What a Peptidase Site Asks of an Antibody

The target is a peptidase, perhaps one domain of a longer protein: MIKSFGHRALKRLYEQDDGSRLPQDMVPRIAAILAALDSAGSPQDLDRPSLRLHPLKGKRQGKWAVTVRANWRITFSMSDGNAFDVDFEDYH

The starting binder is an antibody Fv, a heavy variable chain (HC) and a light variable chain (LC): VH: QVQLVQSGAEVKKPGASVKLSCKASGYTRTNYYIHWVRQAPGQSLEWLGWISMKKDKIQYSQKFQDRVTITRDTSARTSYMELSSLRSGDTAVYFCAREIRIGIVGAILYWGKGTLVTVSS VL: DIQMTQSPDSLAVSLGERATINCKSSQSLLSSKLGITFLAWYQQKPGQPPKVLIYWADFRFSGVPDRFSASGSGTDFTLTISSLQAADVAVYYCHQNYSSVVTFGQGTKVEIK

Residues are numbered sequentially along each chain, not by an antibody scheme. These structures are computer predictions, and every outcome below is a score computed on the predicted interface, not a measurement. Whether any of these designs really binds is unknown.

Where does the antibody sit? On the target, the site is mostly helical. L13, Y14, E15 and Q16 lie in one stretch, V27 through A36 supply a run rich in alanine, and D38, S39, D45 and L51 extend the surface. The loop residues M1, D17, G41 and R48 complete it. So the target offers small hydrophobic residues, with acidic D17, D38 and D45 and basic R48 among them. In the starting model, HC reaches L13, Y14, D17 and the alanines through its CDR loops, while LC covers P28, A35 and R48.

What happens if both chains change at once? The first mutant carries two swaps, I102Y in CDR-H3 of HC and D58N in CDR-L2 of LC. HC I102 packs against the target's L13, Y14, A31, L34 and A35. LC D58 makes a salt bridge with the target's R48 and a hydrogen bond to it through its own backbone. Is a larger, polar ring welcome at one site, and a neutral side chain at the other?

The mutant is far less likely to bind, by the model, and the starting design carries on. The model no longer settles on a placement it trusts, so there are no new contacts to read. N has no charge to pair with R48, and Y brings a hydroxyl among mostly hydrophobic neighbours; either may contribute, and the pair cannot be separated.

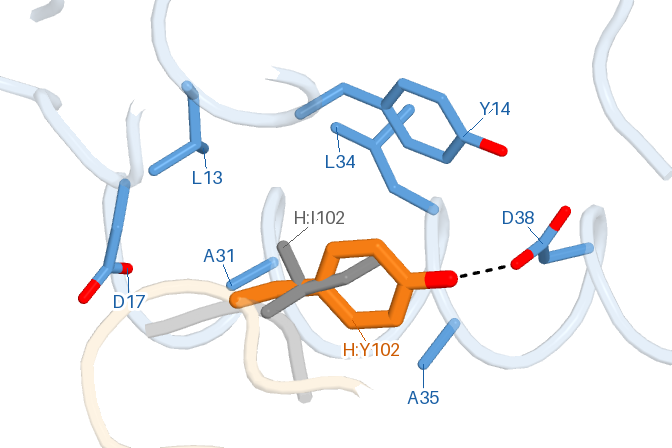
HC I102Y, with the old side chain in gray, the new one in orange and target residues including L13, Y14, A31, L34 and A35 in blue. Throughout, dashed lines are the polar contacts of just the one model drawn; the discussion ignores those that don't recur across predictions.

Can a smaller hydrophobic residue do the work of a large one? Take LC W56 in CDR-L2, whose ring system rests against the target's A35, and make the swap W56V. Nothing else changes.

This mutant falls far behind in the prediction, so W56 stays. Again the model offers no trustworthy placement for the new side chain. V is still hydrophobic, but much smaller and not aromatic, which suggests that the breadth of W matters here.

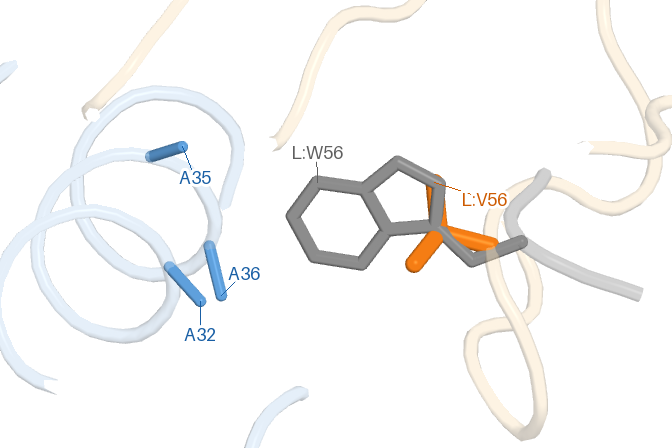
LC W56V, with the variant laid onto the earlier design's pose, near the target's A32, A35 and A36.

R48 on the target is positively charged, so would a negative charge beside it help? The next mutant has F59E and S62N, both in CDR-L2 of LC. F59 packs on R48, and S62 makes only slight contact with S39, G41 and D45.

By the model it is far less likely to bind, and neither swap is kept. The placement is once more too uncertain to give contacts. E replaces a hydrophobic aromatic ring with a charged chain, and an attractive charge opposite R48 evidently does not rescue the pair. How much of the damage belongs to S62N, this mutant cannot say.

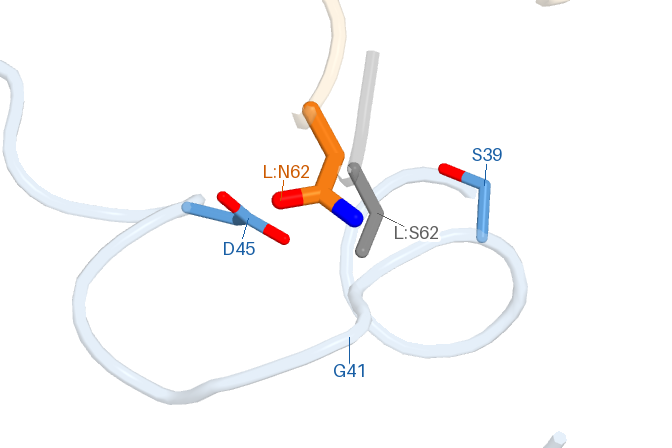
LC S62N, one of the two swaps in this mutant, near the target's S39, G41 and D45.

What can a residue with no side chain contribute? HC G103, in CDR-H3, makes a hydrogen bond to the target's D17 through its backbone. The swap G103L adds a hydrophobic side chain at that point. Will it find a partner, or get in the way?

It comes out ahead in the prediction, and G103L becomes part of the best design so far. The backbone hydrogen bond to D17 remains, and L103 now packs on L13 and D17 as well. The likely gain is simply the added side chain, which gives the target a surface that G could not.

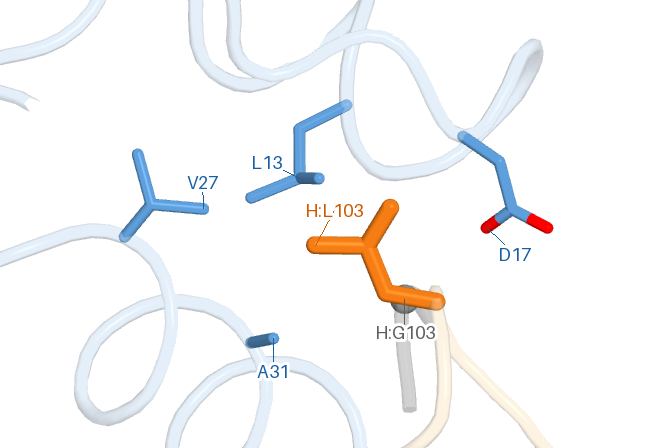
HC G103L, with the target's L13, D17, V27 and A31.

Does a swap have to touch the target to matter? Further along CDR-H3, HC G106 has no steady contact with it. The swap G106K puts a long, positively charged side chain there.

The mutant is more likely to bind, by the model, and K106 is carried forward. Yet K106 itself has no steady target contact either. Elsewhere, HC T28 gains packing on M1, while HC R29 loses a salt bridge with D17. Those changes do not account for the improvement, so its cause stays open.

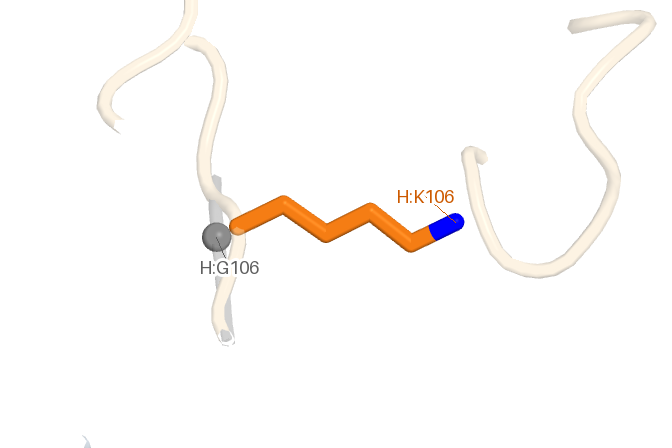
HC G106K, where no target residue is close enough to be drawn.

Back to LC S62, now with a firmer role. In the best design so far it hydrogen-bonds through its side chain to the backbone of G41, and also to D45. What if it becomes purely hydrophobic, with the single swap S62I?

The prediction turns sharply against it: this mutant is far behind, and S62 returns. I62 packs on G41, but both hydrogen bonds are gone, and HC I100 also loses its packing on D38. An I side chain cannot hydrogen-bond, which probably explains much of the fall.

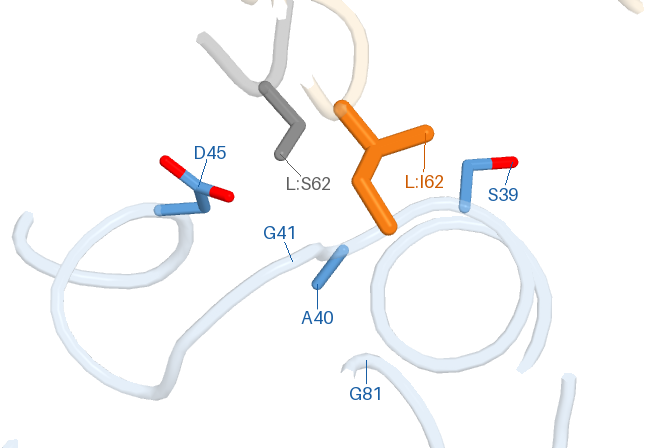
LC S62I, with target residues including S39, G41 and D45.

If L suits HC position 103, would a positive charge suit it better, given D17 next door? L103 packs on L13 and D17 and keeps its backbone hydrogen bond to D17. The swap is L103R.

There is little to choose between them: the mutant comes out about level, and L103 stays. R103 shows the same packing on L13 and D17 and the same backbone hydrogen bond, with no salt bridge in the model. Both side chains are long enough to cover these neighbours, which may be why the exchange costs and gains so little.

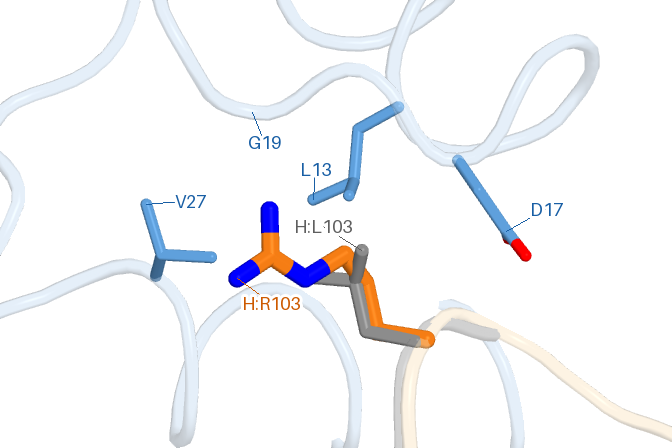
HC L103R, with the target's L13, D17, G19 and V27.

Now for more aromatic surface on LC. Two swaps come together, K33Y in CDR-L1 and F59W in CDR-L2. K33 just grazes the target's P28, and F59 packs on R48. Do larger or flatter rings belong here?

The pair comes out ahead in the prediction, and both swaps enter the best design so far. Y33 now packs properly on P28, while W59 reaches A36 and L51 as well as R48. Aromatic rings often pack well against proline and hydrophobic residues, so the wider contact is a reasonable explanation, though the mutant does not show how the credit divides.

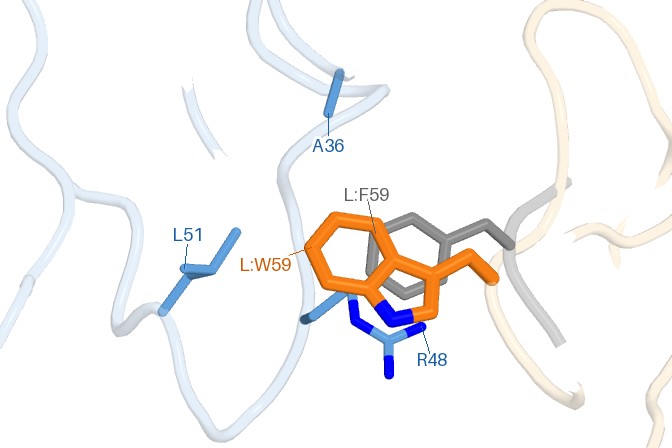
LC F59W, one of the two swaps in this mutant, with the target's A36, R48 and L51.

Can more contact come with a poorer result? Consider I100L and L109D, both in CDR-H3 of HC. I100 lightly meets the target's D38, and L109 lightly meets S39. One swap keeps a hydrophobic side chain, and the other introduces a negative charge.

This mutant is less likely to bind, by the model, and both old residues stay. Still, L100 packs on A35 and D38, D109 keeps its slight contact with S39, and LC S62 picks up packing on A40. The contacts do not explain the loss, and the two swaps cannot be told apart.

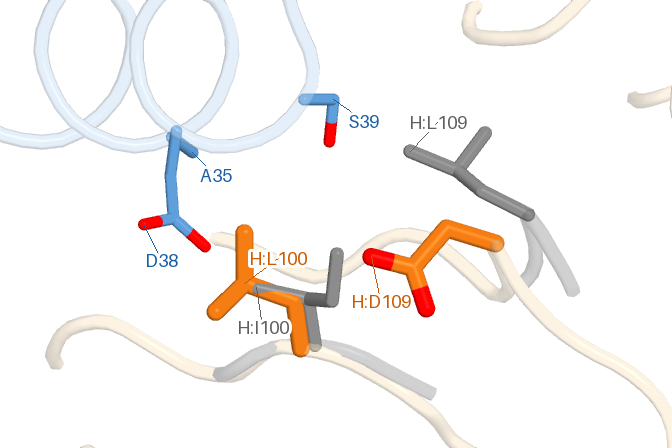
HC I100L and L109D, with the target's A35, D38 and S39.

What about a small residue that is not yet touching anything? HC A107, in CDR-H3, has no steady target contact. The swap A107I makes it larger and more hydrophobic, with alanines of the target nearby.

The outcome barely moves, and A107 is retained. I107 does pack on A35, and HC L109 gains packing on S39. Extra contacts, then, are not automatically worth anything in the prediction.

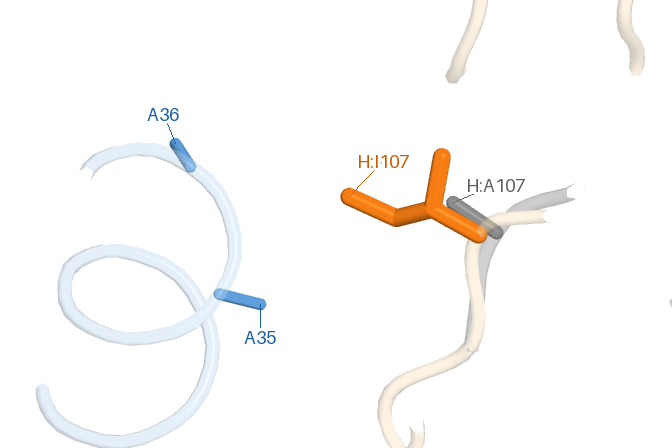
HC A107I, with the target's A35 and A36.

And a change of backbone character in the light chain? LC V102, in CDR-L3, has no steady contact with the target. The swap is V102P, which brings in a more rigid residue.

The two designs are practically tied, so V102 remains. P102 makes no steady target contact either, which fits a position with little direct say in binding.

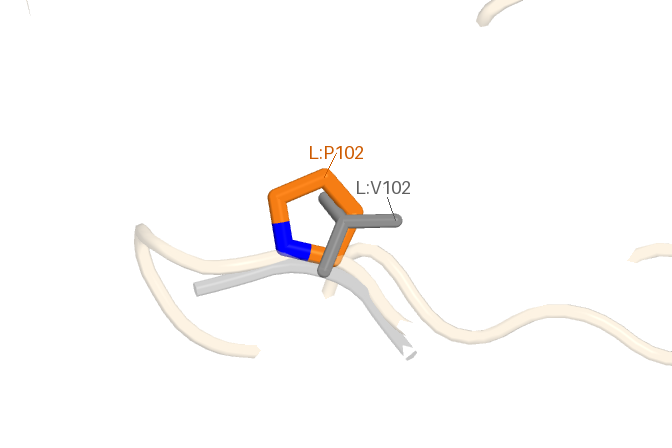
LC V102P, where no target residue is close enough to be drawn.

How much do faint contacts count? At the end of CDR-H3, HC L109 and Y110 each brush against the target's S39. The next mutant trims both, with L109A and Y110F: one loses bulk, the other only its hydroxyl.

It comes out behind in the prediction, and neither swap is adopted. A109 and F110 both lose steady contact with the target, although LC F61 now packs on S39. The smaller side chain at 109 and the missing hydroxyl at 110 may each play a part, and this mutant does not isolate them.

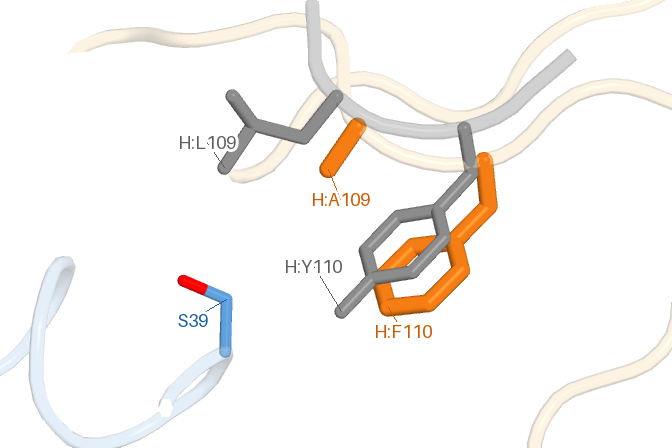
HC L109A and Y110F, with the target's S39.

Is a hydroxyl missed where it has no partner on the target? HC Y32, in CDR-H1, makes no steady target contact. The swap Y32F removes just that group.

Nothing much changes: the mutant is about as likely to bind, by the model, and Y32 stays. F32 has no steady contact either, so the hydroxyl appears to matter little to the interface.

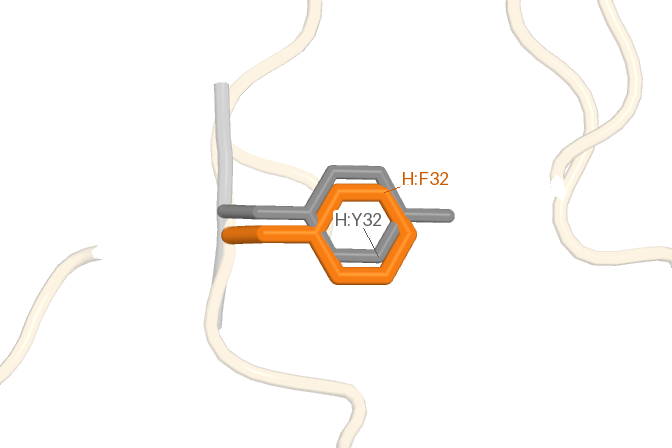
HC Y32F, where no target residue is close enough to be drawn.

The same question can be put to CDR-H2. HC S52 has no steady contact with the target, and S52G removes its side chain altogether. Does the loop need it?

By the model, hardly: the result is roughly even, and S52 is kept. G52 likewise makes no steady contact, consistent with a side chain that is not directly involved.

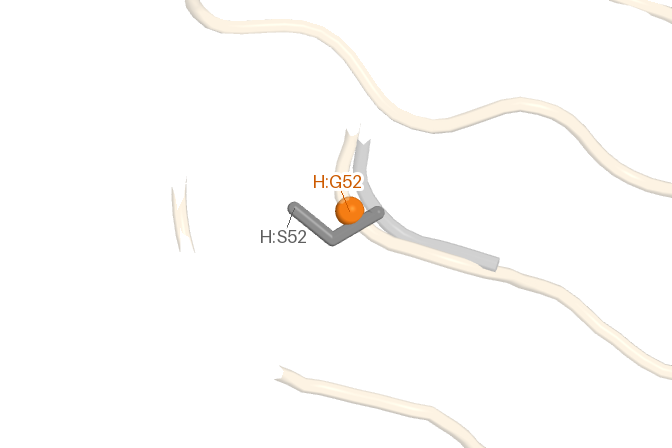
HC S52G, where no target residue is close enough to be drawn.

Now a residue that does touch the target. LC L34, in CDR-L1, packs on P28. Does that contact need a hydrophobic side chain, or will the polar swap L34N serve?

The mutant matches the best design so far closely, without displacing it. N34 still packs on P28. The two side chains are similar in size, which may be enough to keep the contact.

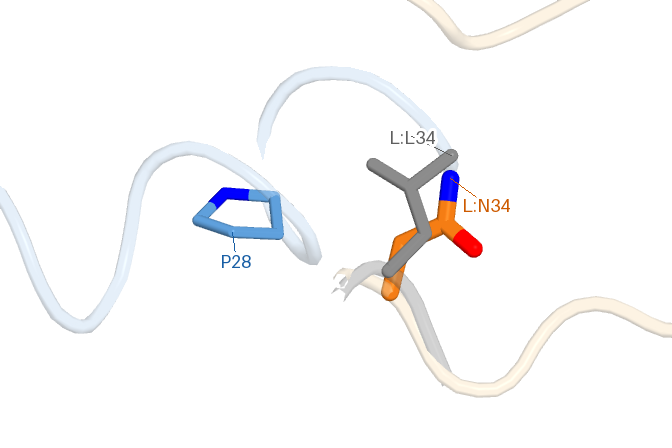
LC L34N, with the target's P28.

One further mutant joins the two chains: V105L in CDR-H3 of HC and Y33I in CDR-L1 of LC. V105 packs on A31 and A32, and Y33 packs on P28. Is one more carbon useful at the first position, and is a ring necessary at the second?

The mutant is less likely to bind, by the model, so V105 and Y33 both stay. L105 keeps the packing on A31 and A32, but I33 has no steady target contact. The lost aromatic contact with P28 is a plausible cause, although V105L cannot be cleared of blame.

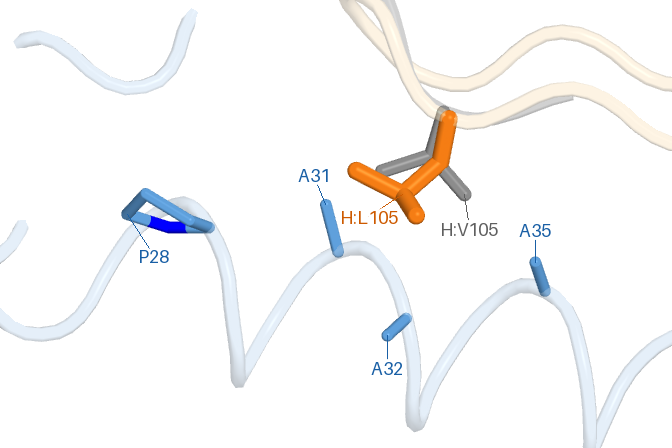
HC V105L, one of the two swaps in this mutant, with the target's P28, A31, A32 and A35.

Which design stands at the end? It is the start plus four swaps: G103L and G106K in HC, K33Y and F59W in LC. It comes out far ahead of the starting design in the prediction, with a confidently modelled interface: VH: QVQLVQSGAEVKKPGASVKLSCKASGYTRTNYYIHWVRQAPGQSLEWLGWISMKKDKIQYSQKFQDRVTITRDTSARTSYMELSSLRSGDTAVYFCAREIRILIVKAILYWGKGTLVTVSS VL: DIQMTQSPDSLAVSLGERATINCKSSQSLLSSYLGITFLAWYQQKPGQPPKVLIYWADWRFSGVPDRFSASGSGTDFTLTISSLQAADVAVYYCHQNYSSVVTFGQGTKVEIK

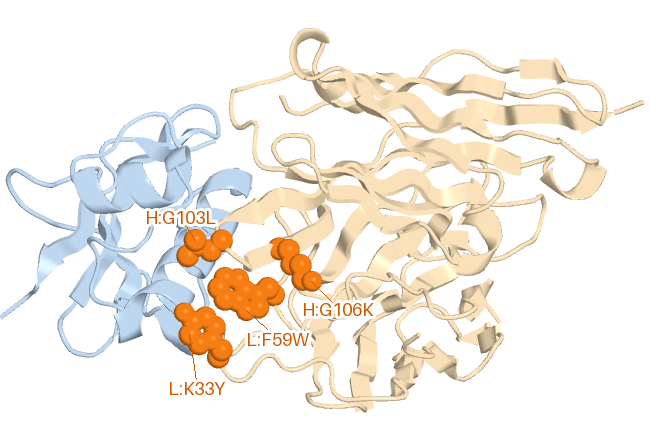
The whole final complex, with the target in pale blue, the binder in pale orange and the side chains that differ from the start as orange spheres.

What, then, does this target want from a binder? The predictions favor a hydrophobic CDR-H3 against the helices. HC I102 covers L13, Y14, A31, L34 and A35, and V105 covers A31 and A32, though each was changed only alongside another residue. At HC 103, a side chain that reaches L13 and D17 is favored over none, and L and R do about equally well.

On LC, the clearest demand is for W at 56, against A32 and A35, since V alone is predicted to do far worse. A large aromatic residue at 59, covering A36, R48 and L51, and Y at 33, against P28, also look favorable, but the evidence for both comes from paired swaps. Position 62 calls for a small polar residue such as S, able to hydrogen-bond near G41 and D45; I alone is strongly disfavored there.

Charge has its places too. LC D58 pairs with R48, and HC K55 pairs with D17, while HC N31 hydrogen-bonds to D17; K55 and N31 were never varied, and D58 only in a pair. K at HC 106 is favored without a visible reason.

What is best avoided? The predictions speak against shrinking W56 and against a hydrophobic residue at LC 62. With less certainty, they warn against an acid at LC 59 and against disturbing HC 109 together with its neighbours. HC 32, 52 and 107 and LC 34 and 102 tolerate the single swaps tried, so they seem less likely places to find a large gain.